# Computed side-chain replacements in a minibinder against a flax C2 domain

The binder covered a strand-rich surface of the target, where charged side chains of both signs surrounded smaller nonpolar patches. The target was a C2 domain-containing protein from *Linum*, the flax genus, and the binder was a 77-residue minibinder. Structures and rankings alike were computed from models of the interface; nothing was measured in the laboratory.

Target sequence: MSRRYQRAQGKRVIDHGREFTLLVDVSSAAEIDSFADHGDVGPDDRCYRLNLWVDPADQVWTSTVRTWTSPVWRQRLEIPVVVGSLNYDGTLSVEVERDGWAESVPDPGTSRGNAVVGRAKVRVPKLGEEKGGRFGLVRAERGECRAEGFVFLNMKLVKRQNWGGGGGRYYD

Starting binder sequence: MEKLKVKVRSKKEAERFIEILLNNFGDDGIEISDDKIDSFKDLIKEQFGIDPEGVTTFDDLADFLLNHPNGEKEIEF

Predicted starting complex, target first:
């Protein structure tokens, strides 16, 4: 059913979603990737980035951080949000990705892709409200989830008019 | 988008899932306080499909999640 059909009493009304930007300050992650965080750390650094989105078609990434401990980004992202669209469910999706280069793996066709070592869904705050702190992650293991790790974010939903329409080109 | 079964294996993990519900899905300003347990029972029922009847503290809620045999609800994360 299209959310754009709301004007008449029970008849369909096409109503375009309202455009906003979710400003996200990404600080760091902790206690991720159990052998990286729980003392089974090899001599090689690991590379981590976050992938964030409200609409899956408009995914945004942090830079990649090389670290042997907890990754720190301290990076501000602008994530497009269309409230009232068919795909809007009011949540921000977050994935913590580890670079798939596991110590010079030569075969690119198998396990080389980035691994998701943590994920979260976080309710998008109301317009003008700030929401921040540590958010718990889960990690998938054989169709089960384990509560492991945190990501530290601060976010605020603002109107697209302040954004000027160009912010969706943050990555190119 | 993968739906996952929640299977709590320790009290520490139960506490982590409670924190996830509060911080990720709850409203800002909700306190972890036993006086607020009823507000969280509704959130637990909604997200985990489990009714923590008789639970009056957050410590007992963690024990409930750890020991409840029906903690197999799939959740999208």
């Amino acid at each position: 059913m299209s959310r754009r059909y709301q004007r008449a009493q029970g008849k369909r009304v096409i109503d375009h979603g309202r455009e906003f930007t979710l400003l996200v300050d990404v600080s760091s992650a902790a206690e991720i990737d159990s052998f990286a965080d729980h003392g089974d750390v090899g001599p090689d650094d690991r590379c981590y980035r976050l992938n964030l989105w409200v609409d899956p078609a408009d995914q945004v990434w942090t830079s990649t951080v090389r670290t042997w401990t907890s990754p720190v980004w301290r990076q501000r992202l602008e994530i497009p949000v269309v409230v009232g669209s068919l795909n809007y469910d009011g949540t921000l999706s977050v994935e913590v990705e580890r670079d798939g280069w596991a110590e010079s793996v030569p075969d690119p066709g198998t396990s080389r892709g980035n691994a998701v070592v943590g994920r979260a869904k976080v309710r998008v705050p109301k317009l003008g409200e700030e929401k921040g702190g540590r958010f718990g992650l889960v990690r998938a293991e054989r169709g089960e989830c384990r509560a492991e790790g945190f990501v530290f974010l601060n976010m605020k939903l603002v109107k697209r008019q302040n954004w000027g329409g160009g912010g969706g080109r943050y990555y190119d | 988008m993968e739906k996952l079964k929640v299977k709590v294996r320790s009290k520490k993990e139960a506490e982590r899932f409670i924190e996830i519900l509060l911080n990720n899905f709850g409203d800002d300003g909700i306190e972890i306080s036993d006086d607020k347990i009823d507000s969280f029972k509704d959130l637990i029922k909604e997200q985990f499909g489990i009714d923590p009847e008789g639970v009056t503290t957050f410590d007992d809620l963690a024990d409930f999640l750890l020991n409840h045999p029906n903690g197999e609800k799939e959740i999208e994360f």

In the starting model, the binder's first strand ran beside target residues G143 and C145, and binder K5 formed backbone hydrogen bonds with both. Binder L4 lay against A140, G143, E144 and C145. The first helix crossed the neighboring strands: its F17 met C145, R146 and A147, its I20 met G136, and its N24 reached V122, R123, K131, F135 and G136. Binder R9, R16 and E19 formed salt bridges with target E144, E31 and R134. Each candidate below was built from the best design so far and compared with it.

## 1. Candidate L4I and F25Y

The replacements were L4I, in the first strand, and F25Y, at the end of the first helix. Together they were expected to hurt binding, and the starting design was kept. L4 had touched A140, G143, E144 and C145, whereas I4 kept only C145. F25 had rested on K121 and made a backbone hydrogen bond to R123; Y25 had only marginal contact with R123. The lost contacts probably contributed, but the two effects could not be separated.

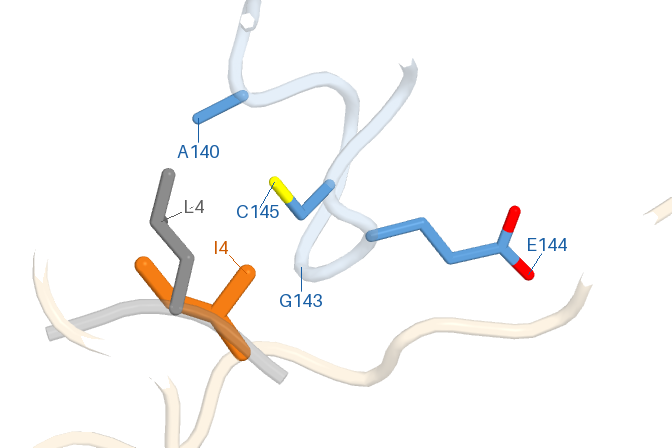
Close-up of L4I, with the old side chain gray, the new one orange and target residues A140, G143, E144 and C145 blue. Each close-up shows one of several predicted models, with close polar atoms joined by dashes; the text counts only contacts that most of the models share.

## 2. Candidate E13V and I20Y

Both replacements, E13V and I20Y, fell in the first helix. The pair ranked far lower than the best design so far and was set aside. E13 had made a hydrogen bond to the backbone of A147, and I20 had sat against G136. The model did not settle on a reliable placement for the new binder, so its contacts could not be read. Valine cannot make the side-chain hydrogen bond of E13, and tyrosine is much larger than isoleucine; either change may have contributed.

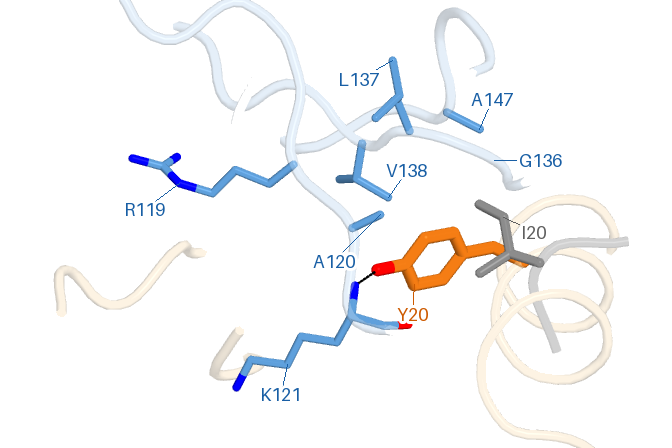
Close-up of I20Y near target residues G136, V138 and A147.

## 3. Candidate N24Q and N70S

N24Q changed the helix residue facing the middle of the target surface, and N70S changed a loop residue with no lasting target contact. The pair was superior by the score and became the best design so far. The contacts did not fully explain this. Q24 lay against K121 but lacked the hydrogen bonds N24 had made with R123, K131 and G136. Nearby, I20 added V138 and A147 to its contacts, while N23 gained F135 and lost a hydrogen bond to the backbone of R134. The broader nonpolar contact of I20 may have helped.

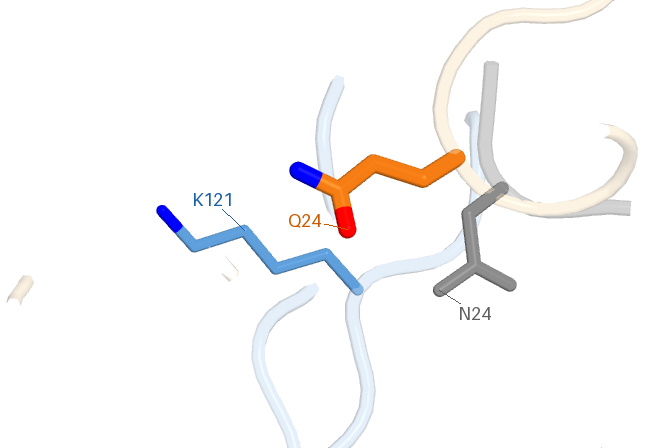
Close-up of N24Q beside target residue K121, with the old binder laid onto the new pose.

## 4. Candidate R16L and I20V

Here R16L and I20V altered two helix positions. The candidate was expected to reduce affinity sharply, and it was not carried forward. L16 still touched A147 and F150 but lost the salt bridge between R16 and target E31. V20 kept G136 and V138 but no longer reached A147, and E13 also lost its contacts with A147. An uncharged side chain at 16 and a smaller one at 20 plausibly both cost something, though their shares were unknown.

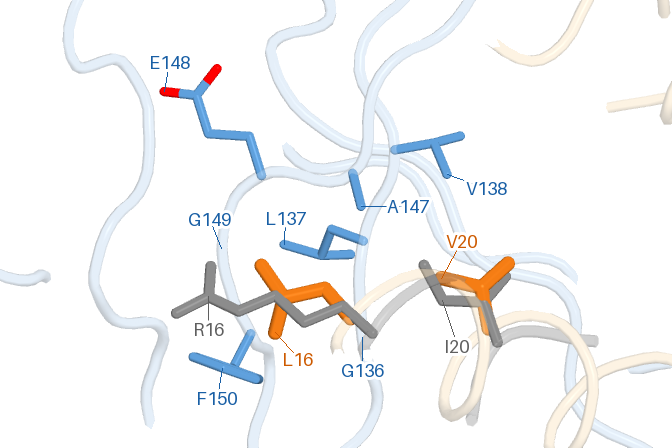
Close-up of R16L and I20V near target residues G136, V138, A147 and F150.

## 5. Candidate L4I and E31D

L4I was tried again, now with E31D in a loop away from the target. This candidate ranked lower, leaving the best design so far unchanged. I4 held A140 and C145 but lost G143 and E144; neither E31 nor D31 had a lasting target contact. The narrower reach of I4 is a likely reason, since leucine and isoleucine have the same size and polarity but different shapes.

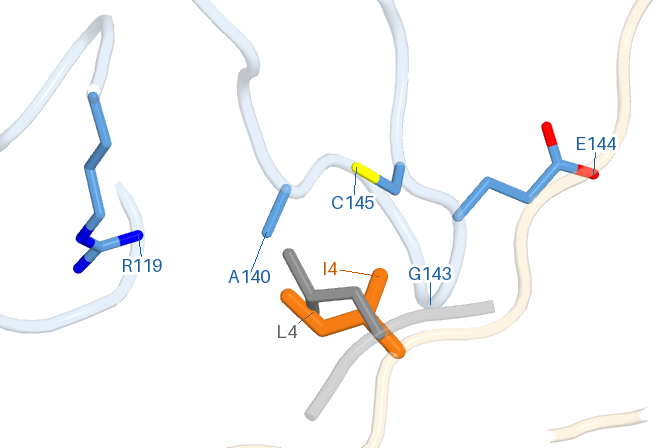
Close-up of L4I near target residues A140, G143, E144 and C145.

## 6. Candidate G29S and G54K

The replacements G29S and G54K both lay in loops. Predicted affinity was essentially unchanged, so the best design so far stayed in place. None of the old or new side chains had a lasting target contact. K7 gained contact with E144, evidently without much effect on the ranking.

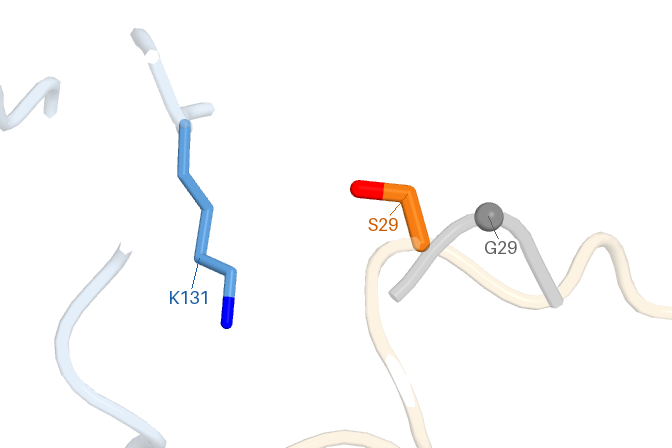
Close-up of G29S near target residue K131, with the old binder laid onto the new pose.

## 7. Candidate E2Q and F17N

E2Q changed the first strand, and F17N changed a helix residue at the center of the contact area. By the score the pair was far inferior, and it was dropped. F17 had lain against C145, R146 and A147, while E2 had no lasting contact. No dependable placement emerged for the altered binder. Replacing a large aromatic side chain with a small polar one probably weakened the nonpolar contact there, although E2Q was not tested separately.

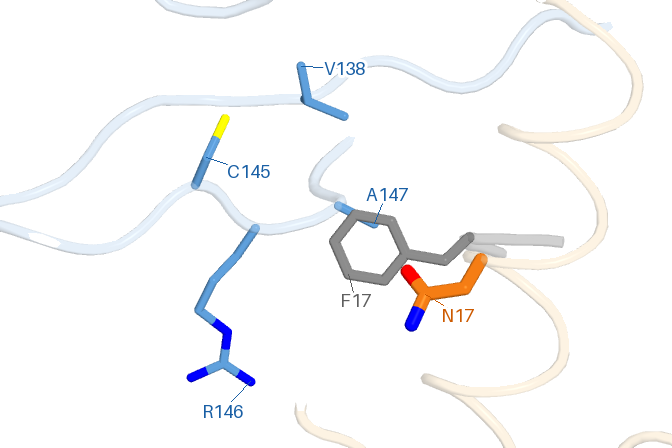
Close-up of F17N near target residues V138, C145, R146 and A147.

## 8. Candidate R16N and Q24L

R16N and Q24L again changed the first helix. The combination was expected to hurt, and the best design so far was retained. N16 kept A147 and F150 and gained a hydrogen bond to the backbone of A147, but the salt bridge with E31 was gone. L24 had only slight contact with K121 and R123. L4 also lost A140, G143 and E144. The missing charge at 16 may have mattered more than the added hydrogen bond.

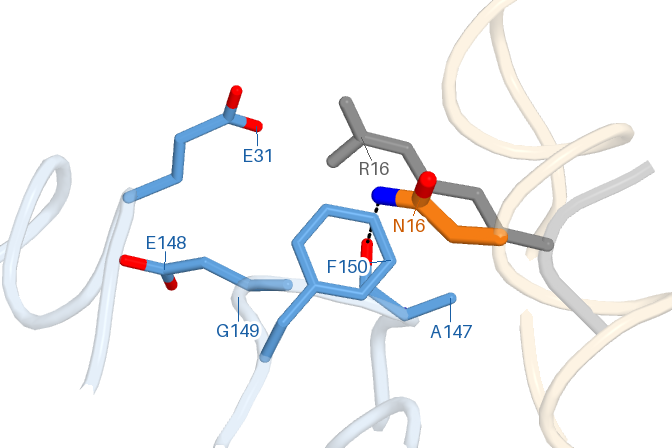
Close-up of R16N near target residues E31, A147 and F150.

## 9. Candidate R9H and F77L

R9H lay in the loop before the first helix, and F77L at the binder's last residue. The candidate ranked lower and was not adopted. R9 had paired with E144 and rested on R146; H9 touched both residues through hydrogen bonds but made no salt bridge. F77 had covered V138 and C145, whereas L77 kept only V138. The loss of aromatic surface at 77 is one plausible cause, the weaker charge pairing at 9 another.

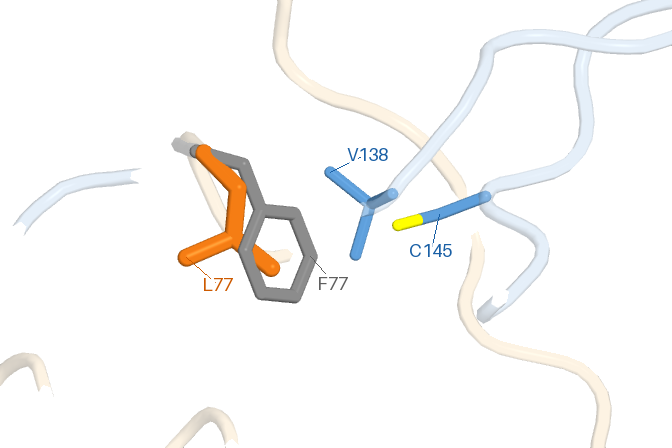
Close-up of F77L near target residues V138 and C145.

## 10. Candidate Q24N and F77L

Q24N restored the starting residue at 24, and it was combined with F77L. A large drop in affinity was expected, so Q24 and F77 both stayed. N24 regained hydrogen bonds with R123 and G136 and touched F135, but I20 lost V138 and A147. L77 again lost C145. The shrinking nonpolar contact may explain part of the drop; the regained hydrogen bonds did not offset it.

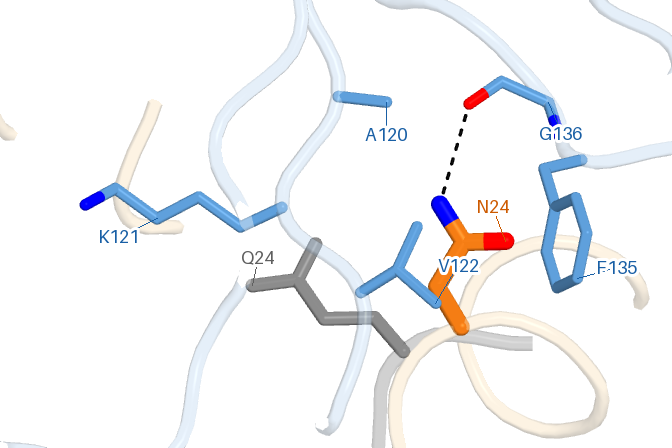
Close-up of Q24N near target residues K121, V122, F135 and G136, with the old binder laid onto the new pose.

## 11. Candidate R9D and E19Q

R9D reversed a charge in the loop, and E19Q removed one from the helix. The pair was inferior by the score and went no further. D9 paired with R146 but gave up the salt bridge of R9 with E144. Q19 replaced a salt bridge with R134 by hydrogen bonds to that residue and added contacts with F135, G136 and F150. Even so, the loss of two original charge pairs probably counted against it.

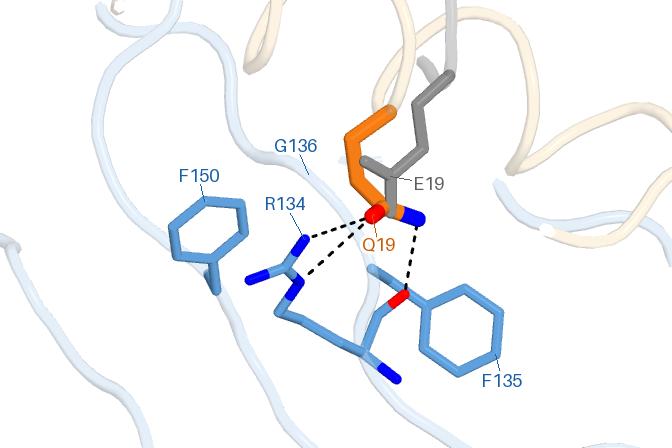
Close-up of E19Q near target residues R134, F135, G136 and F150.

## 12. Candidate M1D and K3N

M1D and K3N changed the start of the binder chain. The candidate ranked level with the best design so far, which was kept. D1 formed a salt bridge with K121, where M1 had made only light contact; N3 lost K3's faint contact with G143. The new charge pair brought no clear predicted gain, perhaps because it sat at the flexible chain end.

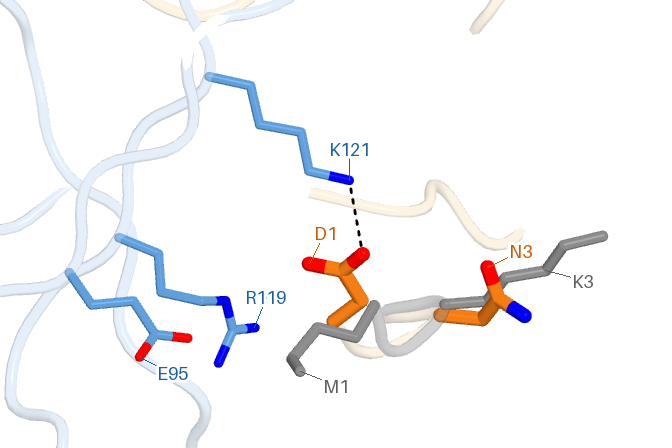
Close-up of M1D and K3N near target residues E95, R119 and K121.

## 13. Candidate L43I and E72T

L43I lay in the second helix and E72T in a loop, both away from the target. The pair was expected to enhance affinity and became the best design so far. Neither position made lasting target contact before or after. E2 gained contact with R119 and K7 with E144, but these shifts did not clearly explain the result.

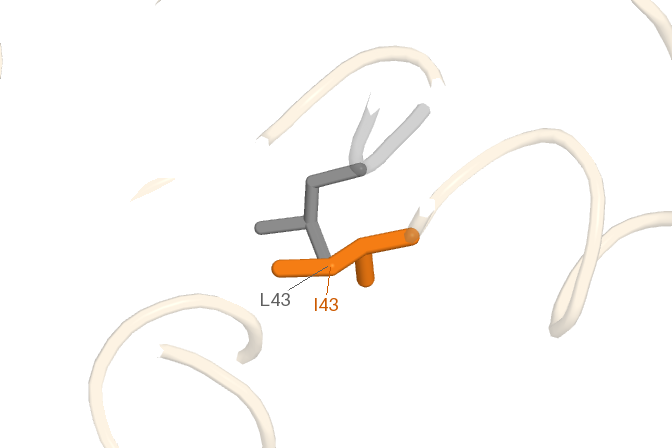
Close-up of L43I, with no target residue close enough to be drawn.

## 14. Candidate S10T and E19L

S10T changed a loop residue without target contact, and E19L changed a charged helix residue. The candidate was expected to reduce affinity, and S10 and E19 were kept. L19 touched R134, G136 and F150 but could not maintain the salt bridge with R134. E2 also lost its contacts with R119, including a salt bridge. The lost negative charge at 19 offers a reasonable explanation, with S10T's share unknown.

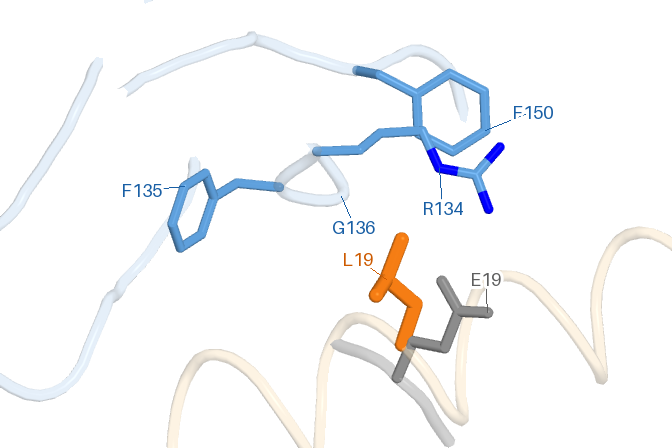
Close-up of E19L near target residues R134, F135, G136 and F150.

## 15. Candidate E2R and E76Y

E2R and E76Y replaced negative residues in the two binder strands. The pair ranked far lower and was rejected. E2 had formed a salt bridge with R119, and E76 one with K121. R2 instead brought positive charge close to R119, and Y76 made only glancing contact with K121. Losing both attractive pairs and adding a like-charge approach probably hurt.

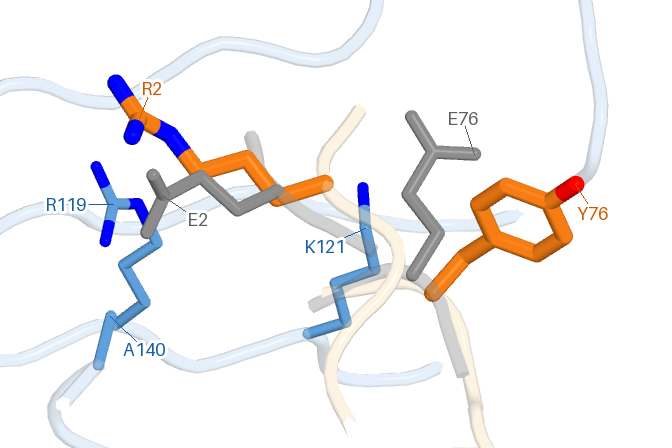
Close-up of E2R and E76Y near target residues R119, K121 and A140.

## 16. Candidate R9W and R16I

R9W and R16I removed positive charges from the loop and first helix. By the score this candidate was far inferior, and the best design so far remained in place. R9 had paired with E141 and E144, and R16 with E31. The new binder had no trustworthy modelled placement, so its contacts were not interpreted. Neither new side chain could replace those charge pairs, which is a plausible reason for the drop.

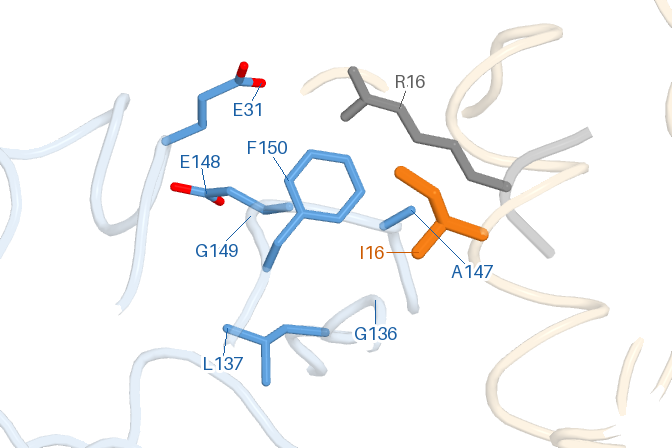
Close-up of R16I near target residues E31, G136, A147 and F150.

## The overall best design

The overall best was candidate 13, which carried N24Q, N70S, L43I and E72T. It ranked far above the starting design, with a confidently modelled interface, though whether it binds remains unknown.

Final binder sequence: MEKLKVKVRSKKEAERFIEILLNQFGDDGIEISDDKIDSFKDIIKEQFGIDPEGVTTFDDLADFLLNHPSGTKEIEF

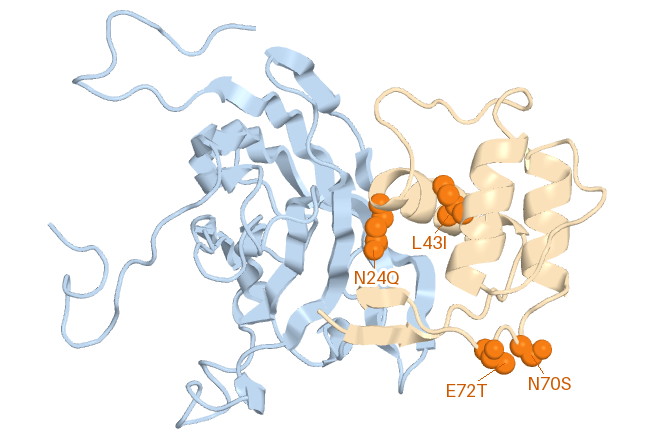
The whole final complex, with the target pale blue, the binder pale orange and the side chains that differ from the start shown as orange spheres.

## What this target wants from a binder

The predictions favored a nonpolar core framed by matched charges. Leucine at binder position 4 suited A140, G143, E144 and C145; isoleucine there ranked lower in both pairs that included it. The predictions also favored aromatic F17 against C145, R146 and A147, isoleucine at 20 against G136, V138 and A147, and phenylalanine at 77 against V138 and C145. Smaller or polar substitutes, and the bulkier tyrosine at 20, appeared only in candidates that ranked lower.

Around this core, positive R9 and R16 faced target E141, E144 and E31, while negative E2, E19 and E76 faced R119, R134 and K121. Candidates that removed charges at 9, 16 or 19 all ranked lower, even when new contacts formed. Reversing E2 together with losing E76 did so as well. These charges are best kept, and like charges should not be brought together.

Glutamine was favored at 24 over asparagine and leucine, although its contacts alone did not show why. Most of these replacements were tested in pairs, so the individual contributions remain uncertain. Positions away from the target also deserve attention: L43I with E72T improved the ranking without direct contact, whereas G29S with G54K left it nearly unchanged.